The binder covers a mostly helical surface of an HPt domain-containing protein from unclassified Candidatus Rokubacteria. A hydrophobic patch runs across this surface, with a tryptophan at one end, a pair of histidines at the other and charged residues along the rim.

The target sequence, which may be one domain of the protein: MTAAPAHQQPVDLAIAMRWLGGDRRLLLELVGIFMDDGPKRLDSLRAAMSASDILQVEHVAHSLKGSAAILGAADLQSAALALEDAAHDGHPEDSPQLVARIARELDRILAFFSDPSWPERLDIEAAP

The starting design, a minibinder of 74 residues: MTPQEALRGLYFLIRDNLRFIGTSPLYSEEAKRDGRRALRDLERAIESGASEEEAREVVRFAARALMRFDLRVT

This is the structural model for those sequences.
């Protein structure tokens, strides 16, 4: 059972394509990078939380926020922004819940892109 | 989002990253270097009204830099 995020789909490919000027090949490349790096960043985020390394929590959250923006992943972006703000402002008490939200959104995104037919959705969502 | 809006959006995202990571020991020097290059390229493209081909290359590099910001292993 997945959480009930604000958005039905974990990414908005129309937004992603607008960021990239319609460059489909570039989007495929960035998705590959995200699929490879996202889980590693989550592991780093959890390690930083475990070590009470608030600076690293803020840095990883900031990085995830930027990646999410490019992919049109509004729910991940929102969770990452909230975590970044919590770490930046020195109020980390909500951080474990926010990390859990990030993990759930990453799982949704990974599942979406693991479907080998996902590029067909790109044609549908980006089409006129 | 127009191409110029996309360039400006990436500019602000990269600039925010550089402000954040530029003095941080937690980010690799490669990530910092790539971010600085991306920012310079974006500024130039925005100011000069880059051709569509040039803008596409600048966007490509900047998006990769943003997507691949690595933390320094210490």

At the start, the binder's first helix stretches from target W19 to target H59 and H62, while its third helix lies against target L30, I33 and I70. Each round makes one or two swaps in the baseline, the best design so far. All structures and binding changes described here are a computational model's predictions, not experimental observations.

## Round 1: positions 56 and 66

What follows from R to I at position 56 and L to M at position 66, both in the third helix?

Predicted affinity falls, so neither swap is kept. Position 56 only grazes target D23 with either side chain. M66 rests on target G66 and I70 as the leucine does, but binder V59 loses its contact with target L20. These small differences do not clearly explain the decline.

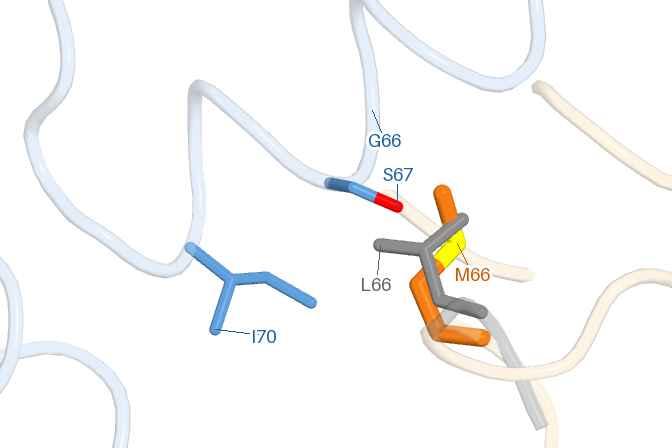
L to M at position 66 beside target G66, S67 and I70, with the old side chain gray, the new one orange and target residues blue. These views use one predicted model apiece and draw its polar contacts as dashes; a bond that most other predictions lack is treated as absent in the text.

## Round 2: positions 59 and 64

How does the third helix take V to F at position 59 with R to Y at position 64?

The pair underperforms in silico and is dropped. F59 reaches target W19 as well as L20. Y64 lies against target I33, giving up the arginine's salt bridge to target E29 and its packing against E29 and L30. Losing the charge pair may outweigh the added aromatic contact.

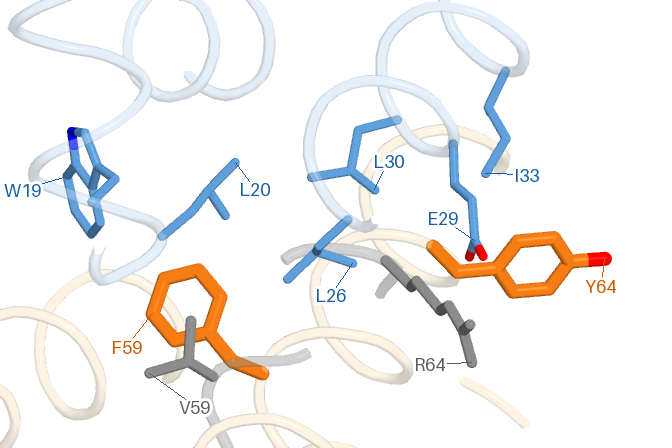
R to Y at position 64 and V to F at position 59, with target W19, L20, E29, L30 and I33.

## Round 3: positions 66 and 67

What happens with L to H at position 66 and M to L at position 67?

The result is expected to be a weaker binder, and the baseline stands. H66 trades contact with target I70 for a hydrogen bond to the backbone of target S67. The original M67 nestles among target L30, I33, F34, S67, I70 and L71, whereas the shorter, branched leucine misses F34, I70 and L71. New contacts from binder L13 and R56 apparently cannot offset a less well filled pocket.

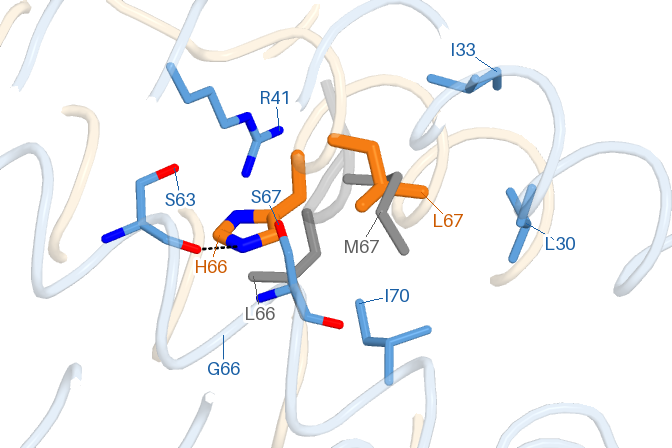
M to L at position 67 and L to H at position 66, with target L30, I33, G66, S67 and I70.

## Round 4: positions 60 and 71

What about R to V at position 60, in the third helix, with L to E at position 71, in the tail?

Predicted affinity falls sharply, and both swaps are discarded. R60 forms a salt bridge with target D23 and leans on target L26, while binder L71 has no steady partner. The variant cannot be placed reliably on the target. Valine's lack of charge and reach is a plausible cause, though the glutamate may contribute.

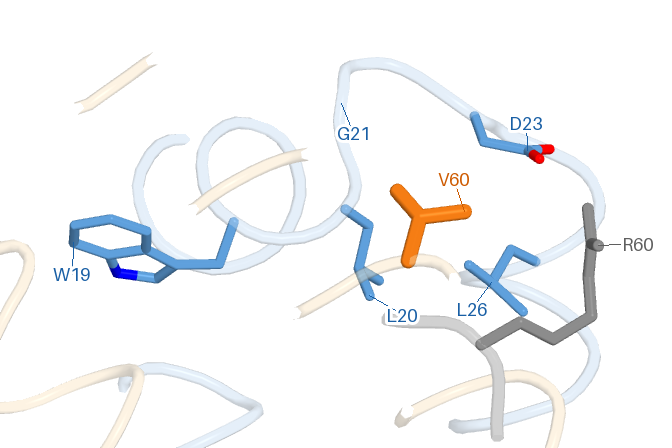
R to V at position 60, with target W19, L20, D23 and L26.

## Round 5: positions 17 and 60

And if N to L at position 17, in the first helix, accompanies R to V at position 60?

This pair is strongly disfavored by the calculation and is set aside. Leucine cannot make the asparagine's hydrogen bond to target H62, nor valine the salt bridge to target D23. Removing polar links from both helices may be the problem, but the modelled complex is too uncertain to tell.

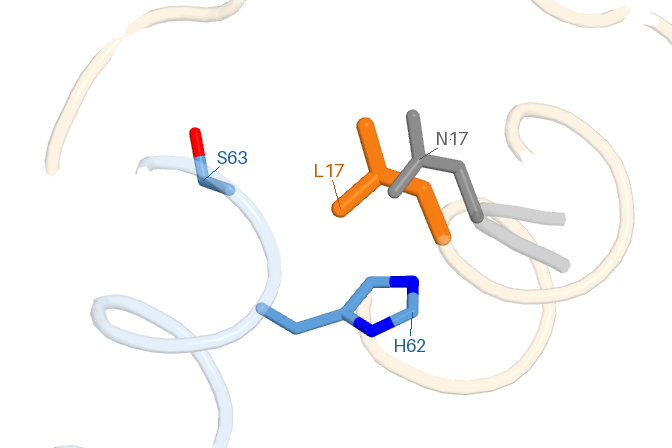
N to L at position 17, with target H62 and S63.

## Round 6: positions 10 and 67

Where do L to A at position 10 and M to Q at position 67 lead?

Together they are predicted to be very harmful, so the baseline stays. L10, in the first helix, touches target W19 and I70, and M67 fills the hydrophobic pocket. No dependable binding arrangement emerges. Alanine presumably leaves a gap, while glutamine brings a polar amide that is costly to bury.

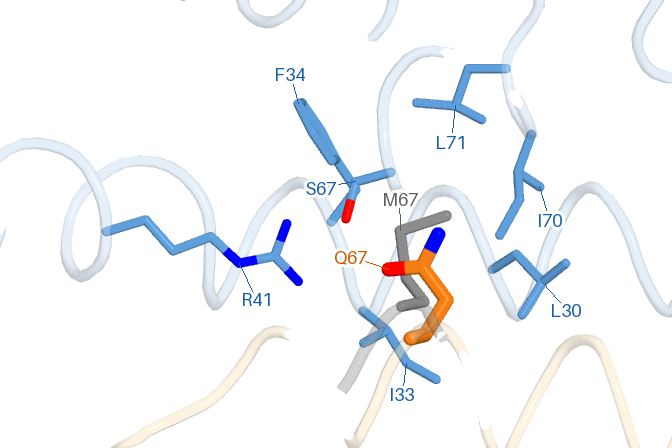
M to Q at position 67, among target L30, I33, F34, I70 and L71.

## Round 7: positions 9 and 60

What is the effect of G to I at position 9, in the first helix, with R to W at position 60?

The design underperforms in silico and is not kept. I9 settles against target W19, which glycine hardly reaches. W60 contacts target L26 and E29 but cannot form the salt bridge to D23, and binder V59 parts from target L20. Bulk seems a poor substitute for charge at this acidic rim.

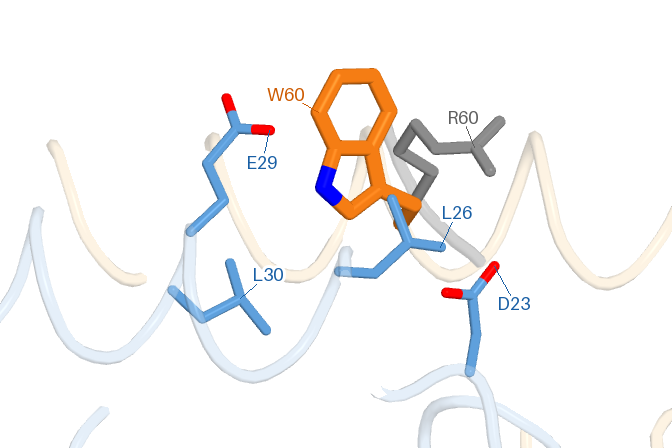
R to W at position 60, with target D23, L26, E29 and L30.

## Round 8: position 20

What does F to L at position 20, in the first helix, do alone?

It is predicted to be harmless but brings no clear gain, so the baseline is unchanged. Phenylalanine spans target E58, H59 and H62. Leucine keeps only H62, while neighboring binder I21 picks up target H59. The aromatic ring appears dispensable.

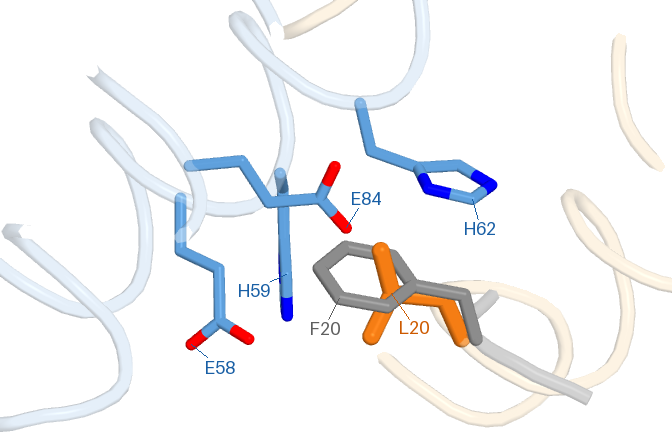
F to L at position 20, with target E58, H59 and H62.

## Round 9: positions 26 and 67

How do L to Q at position 26 and M to W at position 67 fare?

The calculation disfavors them, and neither is retained. Binder L26, in the loop after the first helix, rests on target Q56 and H59. The swaps make that side chain polar and replace the flexible M67 with a large, rigid ring system. Either could disturb the fit, and the variant's placement is too doubtful to show new contacts.

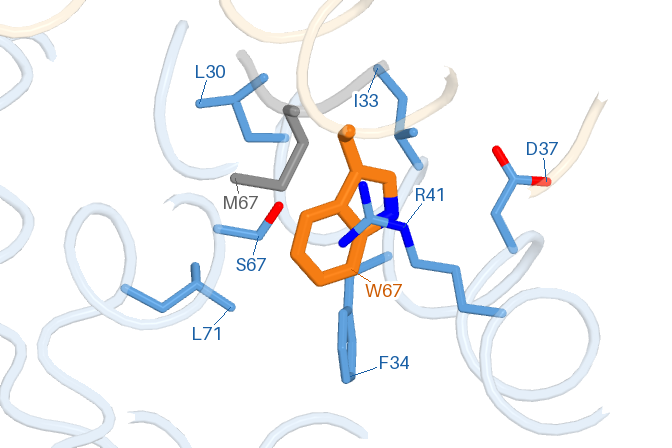
M to W at position 67, with target L30, I33, F34, D37 and R41.

## Round 10: positions 63 and 64

What comes of A to I at position 63 and R to L at position 64, neighbors in the third helix?

Predicted affinity drops, and the baseline holds. I63 adds target L20 to the alanine's contact with L30, but L64 merely brushes target E29, without a salt bridge. Binder V59 also loses target L20, and binder M67 loses target I33 and L71, which suggests that the helix sits less snugly.

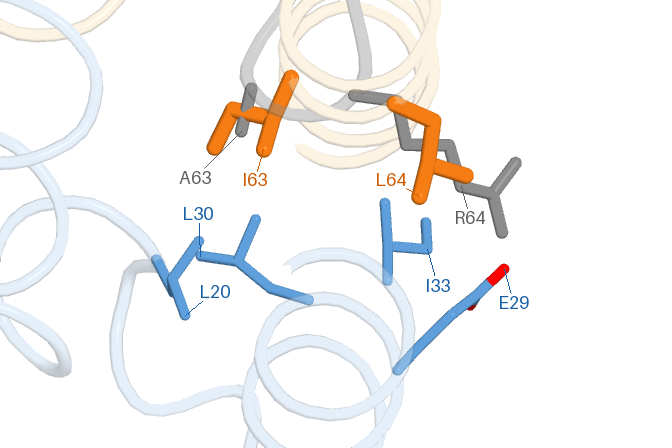
A to I at position 63 and R to L at position 64, with target L20, E29, L30 and I33.

## Round 11: position 67

What does M to W at position 67 do by itself?

It is predicted to be harmful and is rejected. Methionine's extensive pocket contacts give way to a complex with no trustworthy geometry. This swap alone is enough to lower predicted affinity, probably because tryptophan is too large or stiff for the space between target L30, F34 and I70.

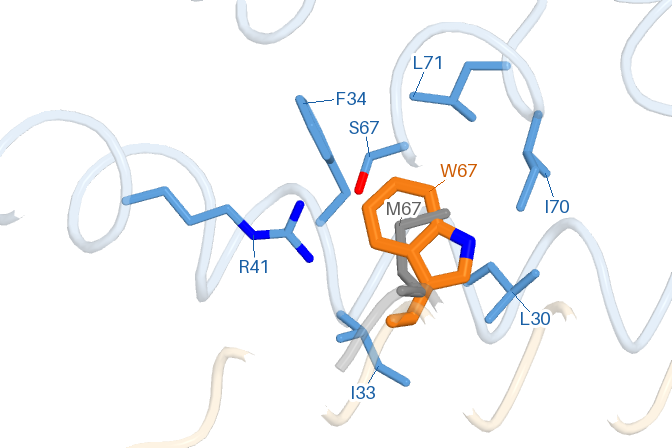
M to W at position 67, among target L30, I33, F34, I70 and L71.

## Round 12: positions 1 and 60

How does M to I at position 1 combine with R to V at position 60?

The combination is expected to bind more weakly and is left behind. In the baseline, the terminal M1 lies on target R18 and W19, and binder R60 pairs with target D23. The new contacts cannot be read with confidence. Three designs with V60 now underperform, which casts suspicion on valine without isolating it.

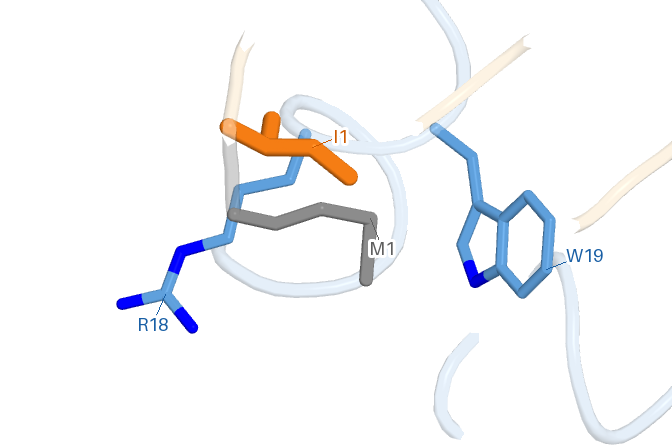
M to I at position 1, with target R18 and W19.

## Round 13: positions 66 and 67

What if the swaps are L to T at position 66 and M to N at position 67?

The design underperforms badly in silico and is discarded. Both new side chains are smaller and more polar than the originals, which cover target G66, I70 and the adjoining pocket. No reliable complex is predicted, consistent with a need for hydrophobic coverage here.

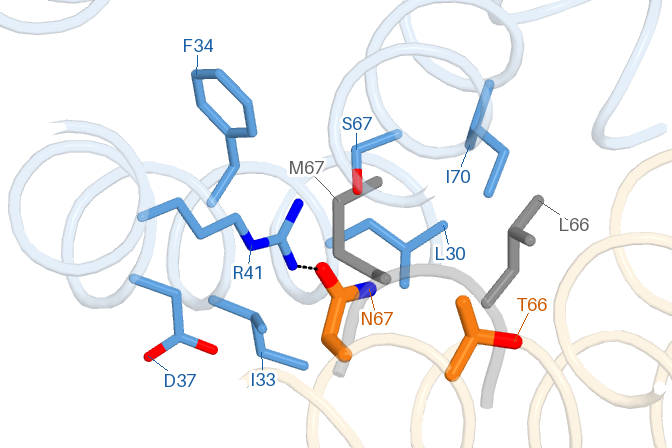
M to N at position 67 and L to T at position 66, with target L30, I33, F34, S67 and I70.

## Round 14: positions 17 and 71

What results from N to L at position 17 with L to Q at position 71?

Predicted affinity falls, leaving the baseline in place. L17 touches target H62 without the asparagine's hydrogen bond, and Q71 only skims target D37. Binder Y27 gains a hydrogen bond to target H59, and binder D70 a salt bridge to target R41. The lost bond may matter, but these mixed changes give no clear explanation.

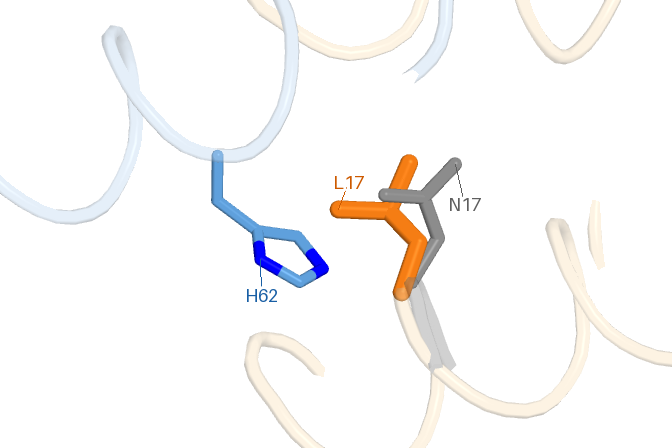
N to L at position 17, beside target H62.

## Round 15: position 9

How does the binder respond to G to V at position 9?

The swap is disfavored by the calculation and is not adopted. Valine presses against target W19, where glycine makes scant contact. That gain does not explain the result, but it shows that extra hydrophobic contact need not raise predicted affinity.

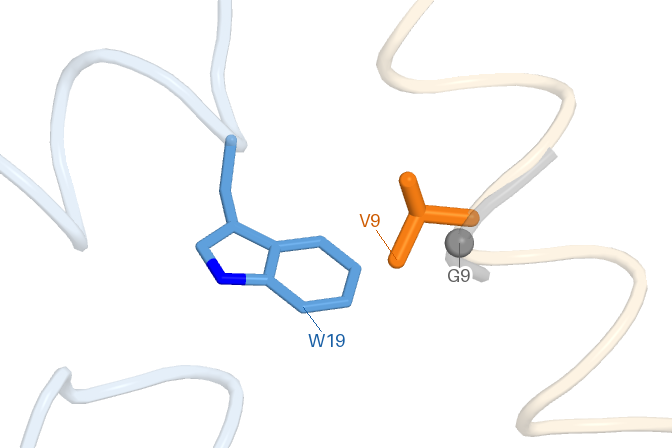
G to V at position 9, beside target W19.

## Round 16: positions 9 and 26

What about G to D at position 9 with L to F at position 26?

Predicted affinity rises, and this design becomes the baseline. D9 lies against target W19, while F26 keeps target Q56 and H59 and extends to V60. Binder L13, N17 and F69 gain contacts with target A69, the H62 backbone and D37, respectively. Binder M1 and L10 lose target W19, and binder F20 loses target E58. The broad ring may seat the loop better, although neither swap can be credited separately.

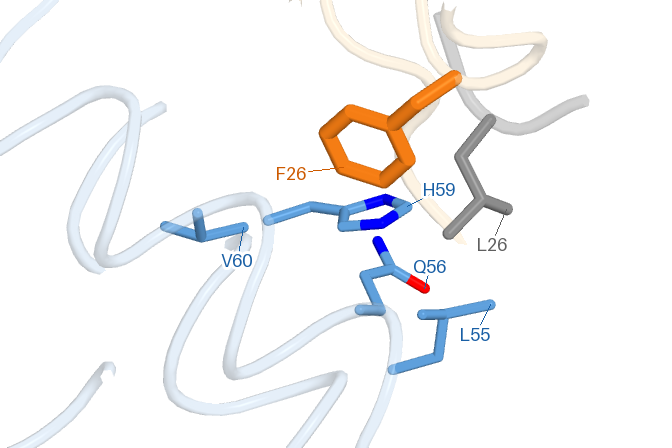
L to F at position 26, with target L55, Q56, H59 and V60.

## Round 17: positions 20 and 71

What do F to I at position 20 and L to V at position 71 do to this baseline?

The pair outperforms it in silico, and both swaps carry forward. I20 keeps target H62 but lets go of H59, and position 71 still has no steady partner. Binder N17 gains a hydrogen bond to target H62, while binder V59 loses target L20. The contacts offer no obvious reason for the improvement.

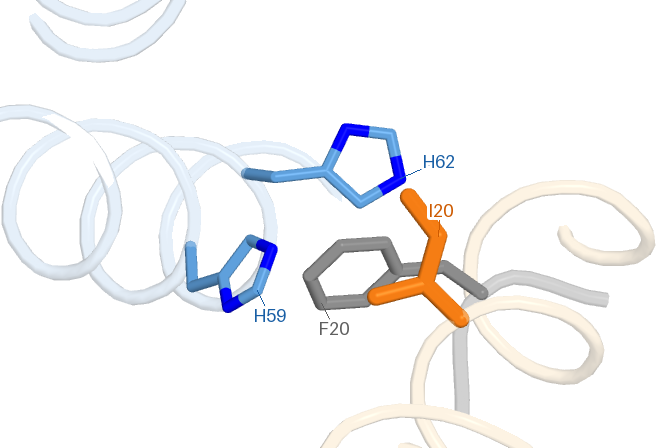
F to I at position 20, with target H59 and H62.

## Round 18: positions 9 and 35

What happens with D to S at position 9 and G to Y at position 35, in the second helix?

Predicted affinity is about level, so the baseline keeps D9 and G35. Serine touches target W19 as aspartate does, and position 35 makes no lasting contact either way. Gains elsewhere, including binder L10 on target W19, may balance the losses of binder L10 and L13 around target A69 and I70.

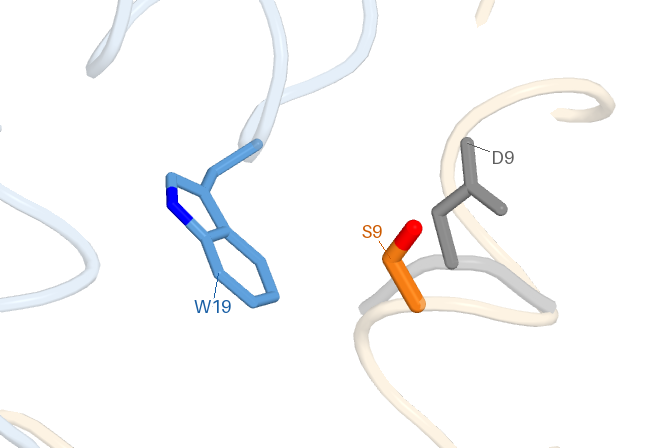
D to S at position 9, beside target W19.

## Round 19: position 1

What is the effect of M to P at position 1?

It is predicted to be helpful and joins the baseline. Methionine here scarcely reaches target R18, whereas proline fits against target R18, G21 and G22. Its compact ring may suit the exposed backbone of this glycine loop. Along the first helix, binder L10 and I20 regain target W19 and H59, respectively, and binder I14 loses target I70. Hydrogen bonding to target H62 also shifts, with bonds lost from binder N17 and one gained from the backbone of binder D16.

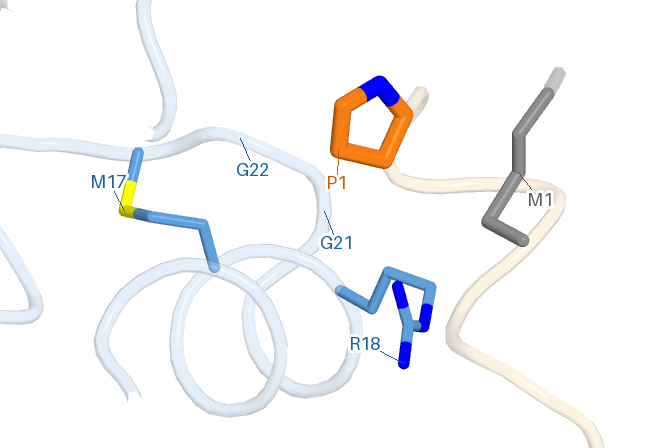
M to P at position 1, with the old binder laid onto the new pose beside target M17, R18, G21 and G22.

## The resulting design

The best design overall comes from round 19: PTPQEALRDLYFLIRDNLRIIGTSPFYSEEAKRDGRRALRDLERAIESGASEEEAREVVRFAARALMRFDVRVT

It carries five swaps, giving P1, D9, I20, F26 and V71. It is expected to be a far stronger binder than the starting design, and its interface is predicted with confidence.

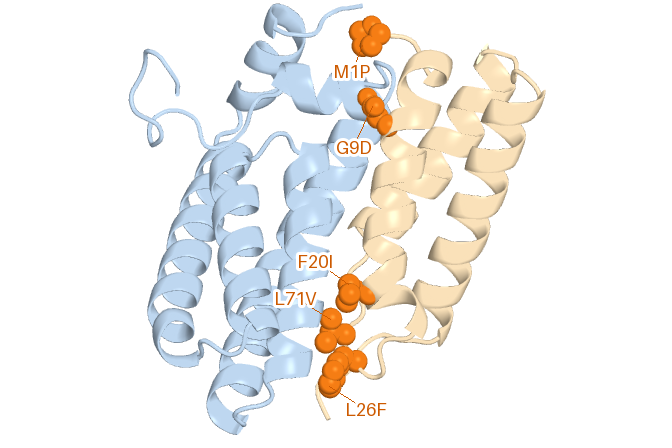
The whole final complex, with the target pale blue, the binder pale orange and side chains that differ from the start as orange spheres.

## What does this target want from a binder?

In the third helix, the predictions favor methionine at position 67, reaching among target L30, I33, F34, I70 and L71, with binder V59, A63 and L66 covering the surface nearby. They also favor arginines at positions 60 and 64 facing the acidic rim. Both pair with target E29 in the final model, although R60 starts out paired with target D23.

Around target H59 and H62, the favored design has a polar N17, an aliphatic I20 and an aromatic F26. At the other end it has proline at position 1 against the target's glycine loop, and binder L10 and L13 on target W19. A small polar residue, aspartate or serine, appears acceptable at position 9.

The clearest things to avoid are tryptophan at position 67 and valine at position 9, each predicted to be harmful alone. Paired swaps argue, less directly, against shorter or polar side chains at positions 66 and 67, leucine at position 17, and uncharged replacements for the arginines at positions 60 and 64.